# Shaping a nanobody against a Dietzia MaoC-like protein

The nanobody covers a patch of loops, helical segments and a short stretch of strand on a MaoC-like domain-containing protein from Dietzia. This surface mixes hydrophobic side chains with polar and charged ones.

Target sequence: MSSTQCSEFAERTIELSRQDLLDYARAAGDHNPIHLDDEAARALGLDGVIAHGMLTWARVLAEVADWAGGSHKIVRSEVRFANPVPVPMDGVATIVLSARVKDPDPETGYTTVMLTAKNDGAKIYGKAAVTVKP

Starting nanobody: EVQLVESGGGLVQAGGFLRLSCELRGSLDGVLVSAWFRQAPGKEREFVAGMGSRTVYAEFVKGRFTISRDNAKSTVYLQMSSLKPEDTAIYFCARINLFSGSSFESMKKYWGRGTQVTVSS

Here is the predicted structure of the unmutated complex.
Amino acid sequence: MSSTQCSEFAERTIELSRQDLLDYARAAGDHNPIHLDDEAARALGLDGVIAHGMLTWARVLAEVADWAGGSHKIVRSEVRFANPVPVPMDGVATIVLSARVKDPDPETGYTTVMLTAKNDGAKIYGKAAVTVKP
Amino acid sequence: EVQLVESGGGLVQAGGFLRLSCELRGSLDGVLVSAWFRQAPGKEREFVAGMGSRTVYAEFVKGRFTISRDNAKSTVYLQMSSLKPEDTAIYFCARINLFSGSSFESMKKYWGRGTQVTVSS
């Protein structure tokens, strides 16, 4: 399996459904009603159910792993959550993922990708970065 | 260092109005909703108004208060009108981190020190 392609990260689309949120809640034990119940989310000033922040990041990490040649390639990651991702009852929320791939560190060979993820035109993260090994 | 700084409280006659301000000094990580709570002497702190992508109000507000924000100033406001003696309380602003817990009770909340509102009859 080849190492990462220098300077290229093709734009990717991530889709999340209400079922994905239910599955994540079960797997992770995060049953906060803002991810499950529209009325609970609305009571806190949201339009409706929003995705778990860590679920969105897990999906982003999967895309980076696929690009890098496997999840074992990821040596560190960093994310700052900024905006929620509303998930409609019918259909999916869409996250458009792009990245700027930095030149490899000459000492380690590690490559850092600076990620931009958007839902409905709004960045969902402030800082988002993943460092991969060759 | 993170601080929420409330201002705008004071003494006002029944039927009057006040605008409370809450400035966030510093920065907070996370997806946050802004809220106002109040606490009268001997009573528990109660929700007044909240704001994320939409606004939500306690029933006792009945269209008398309006929450708003100015993102350039990192400030949230509570415009209070038609004030009643029952509105007398310390008003606290809050930021609630939506991704910090698995229930509302466990979510991390950041509080200001409060500003006193006193409504005379």

All structures and changes in binding here come from computation, not experiment. Numbering runs sequentially along each chain rather than following an antibody scheme. Residues belong to the binder unless marked as the target's. Each design is made from and compared with the current lead, initially the starting nanobody.

## Design 1: Leu32 to Tyr

Leu32, in CDR1, has no stable contact with the target. Can a swap to tyrosine matter here?

Result: Predicted binding is improved, and this becomes the current lead. Tyr32 makes no stable contact either, but Leu98 now reaches target Ile50. The benefit may be indirect, through loop shape.

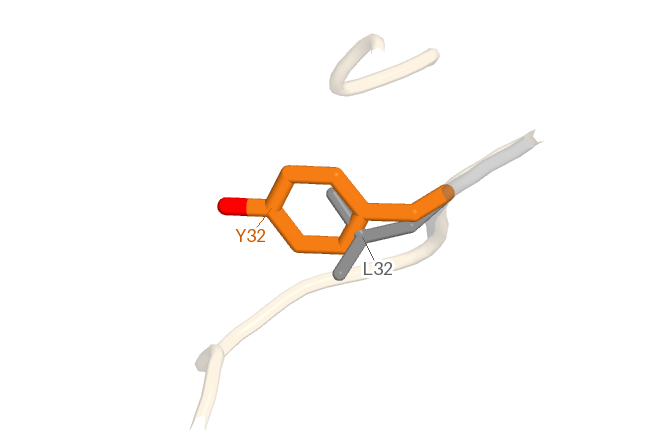
Leu32 to Tyr, old side chain gray and new orange, with no target residue (blue in other close-ups) near enough to draw. Throughout, dashed lines are the polar contacts of just the one model drawn; the text follows the consensus of the predictions, so the two can differ.

## Design 2: Val56 to Thr and Ser103 to Thr

Val56 in CDR2 rests against target Ala43, while Ser103 in CDR3 grazes target Asn32. What happens with threonine at both?

Result: Predicted binding is greatly reduced, and both swaps are dropped. The nanobody cannot be placed reliably, so contacts offer no explanation, and neither swap can be singled out.

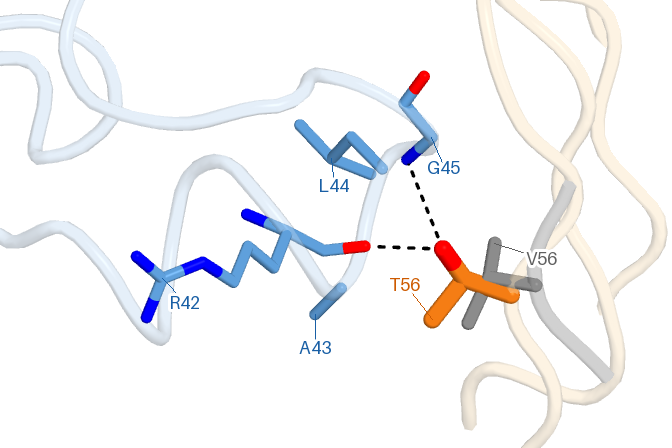
Val56 to Thr, with target Arg42, Ala43, Leu44 and Gly45.

## Design 3: Gly52 to Tyr and Ser102 to Thr

Gly52 in CDR2 shares a backbone hydrogen bond with target Gly45. Ser102 in CDR3 shares one with target Asn32 and touches target Asp30. How do tyrosine and threonine fare in their places?

Result: The pair improves predicted binding and joins the current lead. Tyr52 trades the backbone bond for packing against target Leu46 and Pro84, while Thr102 keeps serine's contacts. Val33 also gains contact with target Leu44. Added hydrophobic contact may help, though neither swap is tested alone.

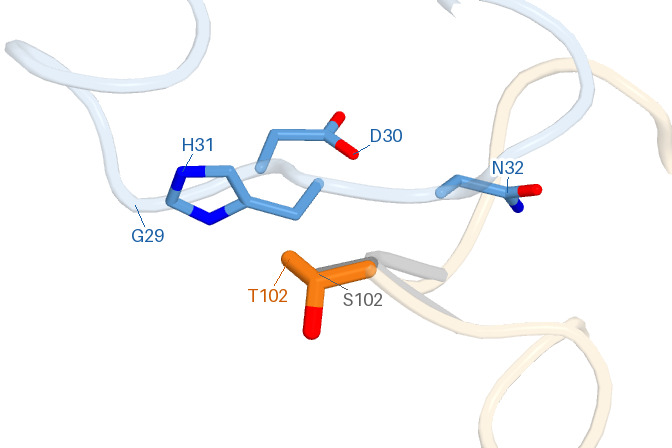
Ser102 to Thr, with target Gly29, Asp30, His31 and Asn32.

## Design 4: Arg54 to His

Arg54 in CDR2 forms a salt bridge with target Asp47 and a backbone bond with target Gly45, but lies near the like-charged target Arg42. What does histidine change?

Result: Predicted binding is about the same, so Arg54 stays. His54 keeps the backbone bond and hydrogen-bonds to target Asp47. Relief from repulsion may offset the lost salt bridge.

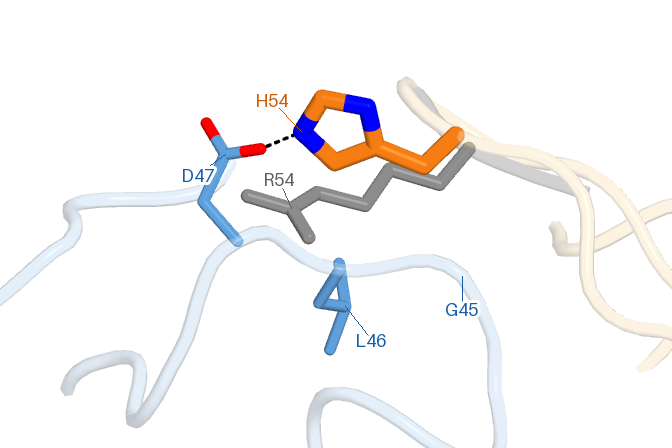
Arg54 to His, with target Gly45, Leu46 and Asp47.

## Design 5: Tyr52 to Gln

Tyr52 lies against target Leu46 and Pro84. What if glutamine replaces it?

Result: The swap leaves predicted binding essentially unchanged, and Tyr52 remains. Gln52 touches both partners and restores the backbone bond to target Gly45, suggesting that an aromatic ring is optional here.

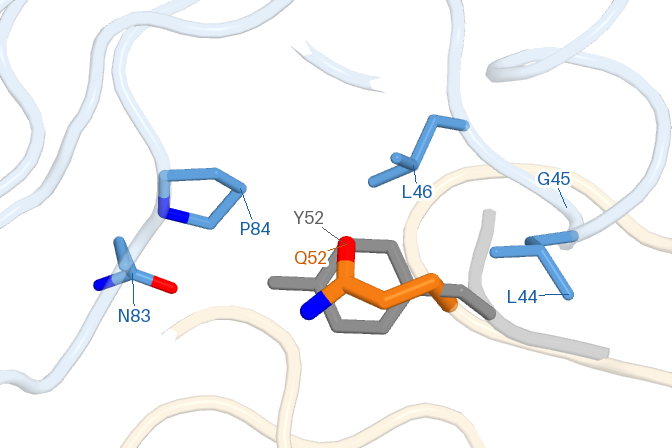
Tyr52 to Gln, with target Gly45, Leu46 and Pro84.

## Design 6: Val31 to Phe

Val31 in CDR1 contacts the target's Phe81, Ala82, Asn83 and Pro84. How does a larger hydrophobic residue suit this stretch?

Result: Predicted binding is reduced, and the current lead stands. Of those partners, Phe31 keeps only Ala82 and Pro84. The ring is probably too bulky to lie snugly along the target.

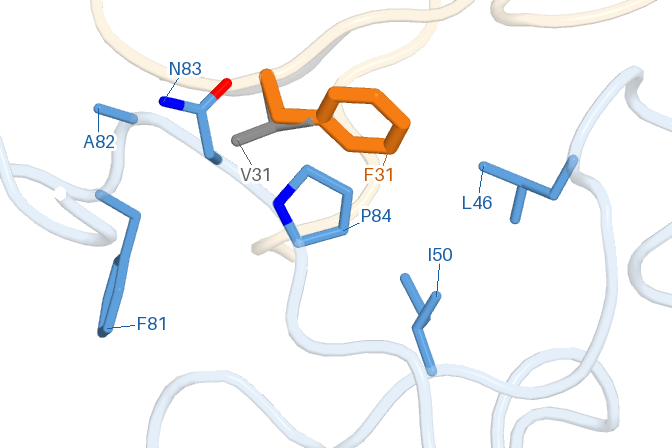
Val31 to Phe, with target Phe81, Ala82, Asn83 and Pro84.

## Design 7: Thr102 to Ser and Ser103 to Met

Thr102 touches target Asp30 and bonds to the backbone of target Asn32, which Ser103 only brushes. What follows from restoring Ser102 while introducing Met103?

Result: A large reduction in predicted binding rules out the pair. Neither residue holds a stable contact, and Phe104 leaves target Leu44. Since Ser102 makes its contacts in earlier leads, methionine is the likelier cause, though it is not isolated.

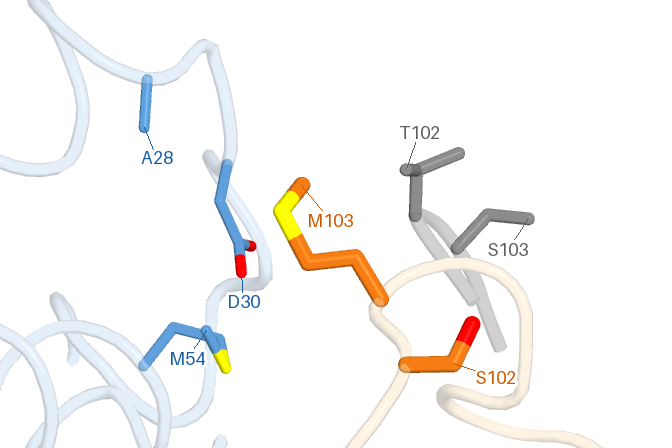
Thr102 to Ser and Ser103 to Met, with the old binder overlaid on the new pose beside target Ala28, Asp30 and Met54.

## Design 8: Phe99 to Asn

Phe99 in CDR3 sits among target Ile50, Gly53, Phe81 and Pro84. What does a smaller, neutral, polar side chain do here?

Result: Predicted binding is roughly unchanged, and Phe99 is retained. Asn99 touches only target Phe81. The contacts do not explain why losing so much packing costs so little.

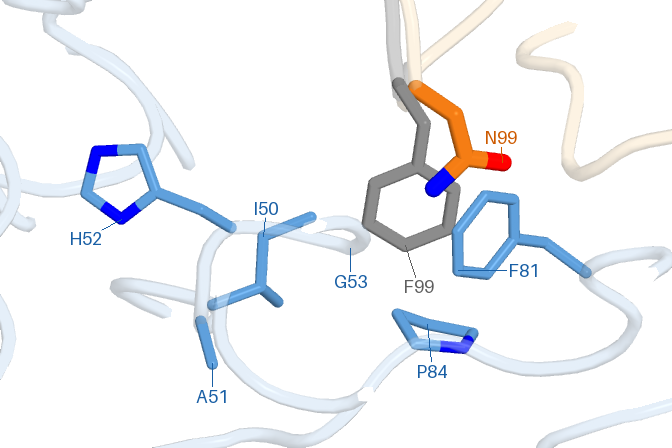
Phe99 to Asn, with target Ile50, Gly53, Phe81 and Pro84.

## Design 9: Val31 to Gly

Val31 still lies along the target from Phe81 to Pro84. What happens without its side chain?

Result: Predicted binding is improved, and Gly31 enters the current lead. Gly30 and Gly31 both form backbone hydrogen bonds with target Ala82, and Asp29 shifts its packing from target Arg80 to that alanine. Glycine's small size and flexibility probably let the two backbones meet.

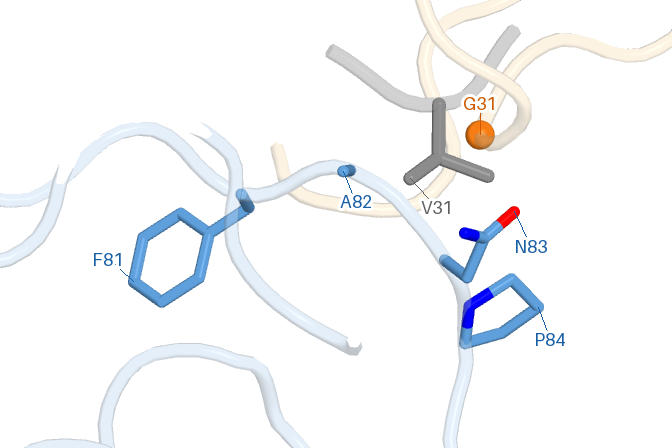
Val31 to Gly, with target Phe81, Ala82, Asn83 and Pro84.

## Design 10: Ser53 to Gly

Ser53 in CDR2 hydrogen-bonds to the backbone of target Gly45 and to both backbone and side chain of target Asp47. How does glycine fare here?

Result: This swap reduces predicted binding and is discarded. Gly53 bonds through its backbone to target Asn83 instead, framework residues Phe37 and Phe47 meet target Leu44, and Asp29 loses its salt bridge with target Arg80. The serine hydroxyl seems to help hold the nanobody's orientation.

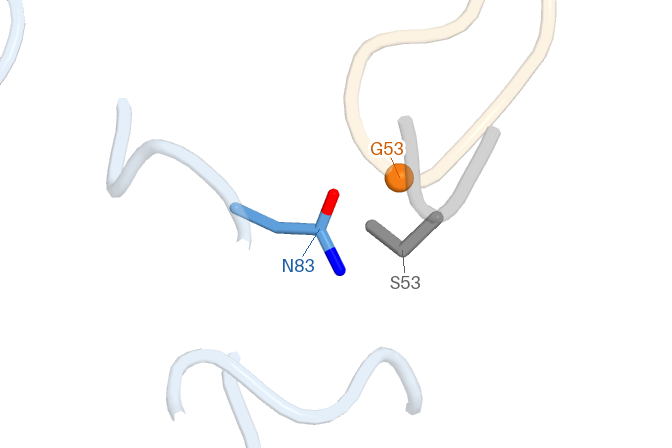
Ser53 to Gly, with the old binder overlaid on the new pose beside target Asn83.

## Design 11: Asp29 to Trp

Asp29 in CDR1 pairs its charge with target Arg80 and touches target Ala82. What does tryptophan do in its place?

Result: Predicted binding is about level, so Asp29 stays. Trp29 lies against target Arg80 and Gly126, perhaps compensating for the loss of the salt bridge and of Gly30's backbone bond.

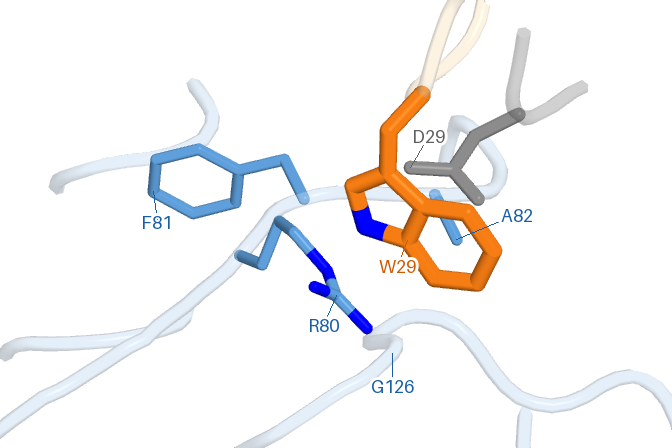
Asp29 to Trp, with target Arg80, Phe81, Ala82 and Gly126.

## Design 12: Ser100 to Pro

Ser100 in CDR3 makes only glancing contact with target Asn32. Does proline make a difference?

Result: Predicted binding is sharply reduced, and Ser100 is kept. Pro100 has no stable contact, and contacts by Asp29, Gly30 and Tyr52 disappear. Proline restricts the backbone and lacks an amide hydrogen, so it may distort CDR3 and unsettle the other loops.

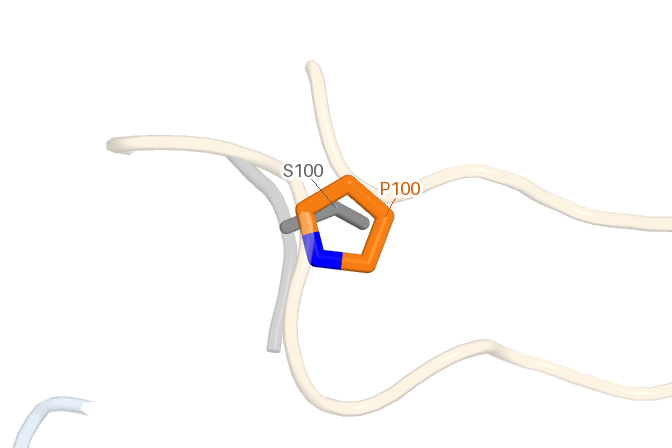
Ser100 to Pro, with no target residue near enough to draw.

## Design 13: Gly31 to Val and Tyr52 to Phe

Gly31 bonds to the backbone of target Ala82, and Tyr52 covers target Gly45, Leu46 and Pro84. What if valine returns and the ring loses its hydroxyl?

Result: Together they reduce predicted binding, and neither is adopted. Phe52 keeps tyrosine's partners. Val31 touches target Phe81 and Ala82, but the backbone bonds from positions 30 and 31 vanish. Design 9 points to valine as the likely cause, without clearing Phe52.

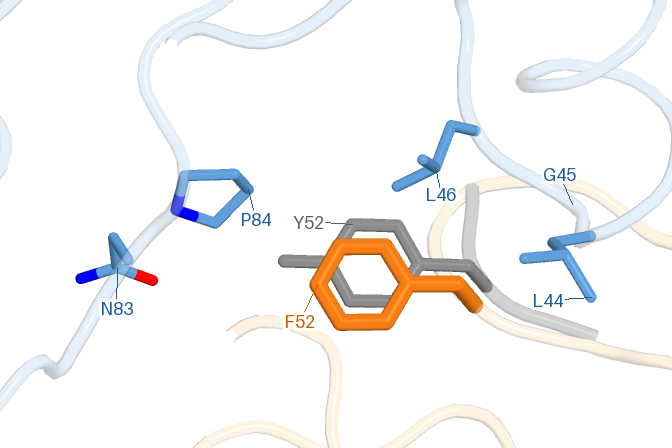
Tyr52 to Phe, with target Gly45, Leu46 and Pro84.

## Design 14: Gly101 to Tyr

The backbone of Gly101 in CDR3 hydrogen-bonds to target Asn32. What comes of adding an aromatic side chain?

Result: Predicted binding falls steeply, so Gly101 remains. Tyr101 finds no lasting partner, and Gly30, Tyr52 and Val56 lose contacts too. This position may need glycine's compactness or its unusual backbone angles.

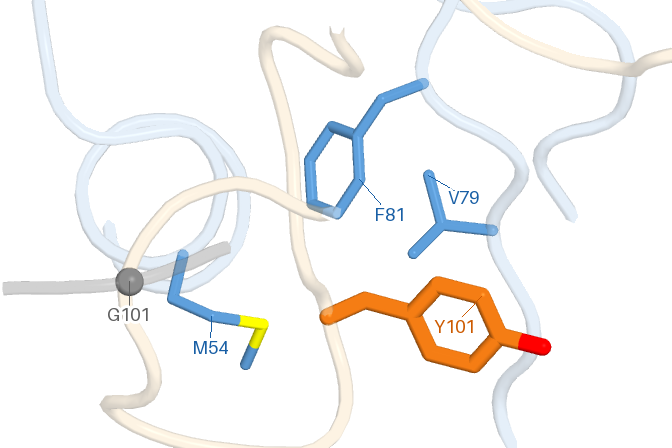
Gly101 to Tyr, with the old binder overlaid on the new pose beside target Met54, Val79 and Phe81.

## Design 15: Phe104 to Gly

Phe104 in CDR3 leans on target Leu44. How does the design respond to removing this side chain?

Result: The swap greatly reduces predicted binding and is set aside. Gly104 makes no stable contact, and Gly30 and Gly101 lose their hydrogen bonds to the target. Lost hydrophobic packing and a looser loop could both contribute.

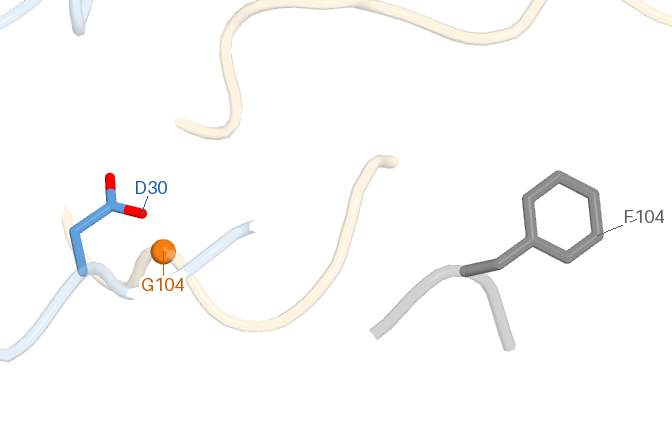
Phe104 to Gly, with the old binder overlaid on the new pose beside target Asp30.

## Design 16: Phe99 to Glu

In the current lead, Phe99 runs along the target from Phe81 to Pro84. How does a negative charge fare there?

Result: Predicted binding is strongly reduced, and Phe99 stays. Glu99 touches target Phe81 and hydrogen-bonds to the backbone of target Gly53, while Asp29 and Gly30 lose contact with target Ala82. Because neutral asparagine is tolerated in an earlier lead, partly burying a charge is a likelier problem than losing the ring.

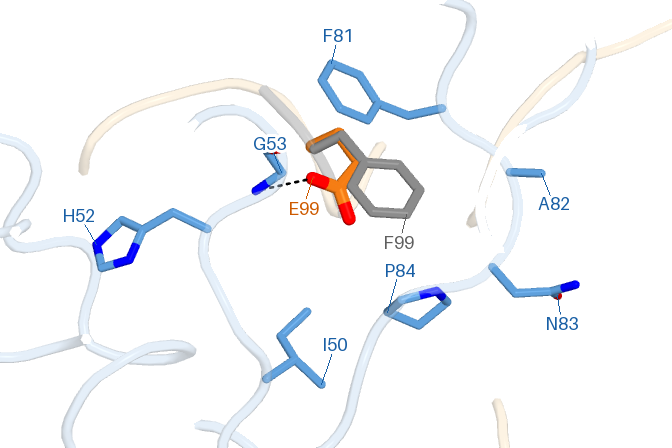
Phe99 to Glu, with target Ile50, Gly53, Phe81 and Pro84.

## The final design

Design 9 is the best overall, carrying Val31 to Gly, Leu32 to Tyr, Gly52 to Tyr and Ser102 to Thr. Its predicted binding is greatly improved over the start, and its interface is modelled with confidence.

Final sequence: EVQLVESGGGLVQAGGFLRLSCELRGSLDGGYVSAWFRQAPGKEREFVAGMYSRTVYAEFVKGRFTISRDNAKSTVYLQMSSLKPEDTAIYFCARINLFSGTSFESMKKYWGRGTQVTVSS

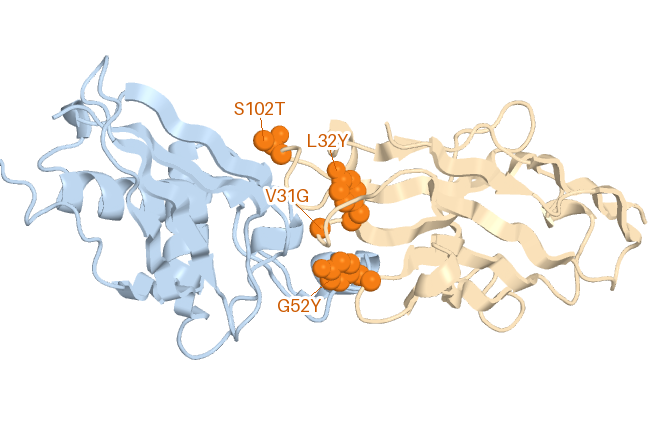
The final complex, with the target pale blue, the binder pale orange and side chains that differ from the start as orange spheres.

## What this target wants from a binder

In CDR1, the predictions favor glycine at 31, which lets the backbone bond with target Ala82, and tyrosine over leucine at 32. Position 29 accepts either aspartate or tryptophan beside target Arg80.

In CDR2, they favor serine at 53 for hydrogen bonds with target Gly45 and Asp47. Tyrosine or glutamine at 52 can cover target Leu46 and Pro84, and arginine or histidine at 54 can engage target Asp47.

In CDR3, they favor Gly101 and Thr102 with their backbones bonded to target Asn32, Phe104 against target Leu44, and an uncharged residue at 99 beside target Phe81.

The predictions argue against bulk at 31 or 101, negative charge at 99, proline at 100 and glycine at 53 or 104. Changing Ser103 also calls for caution, although it is only tested alongside other swaps.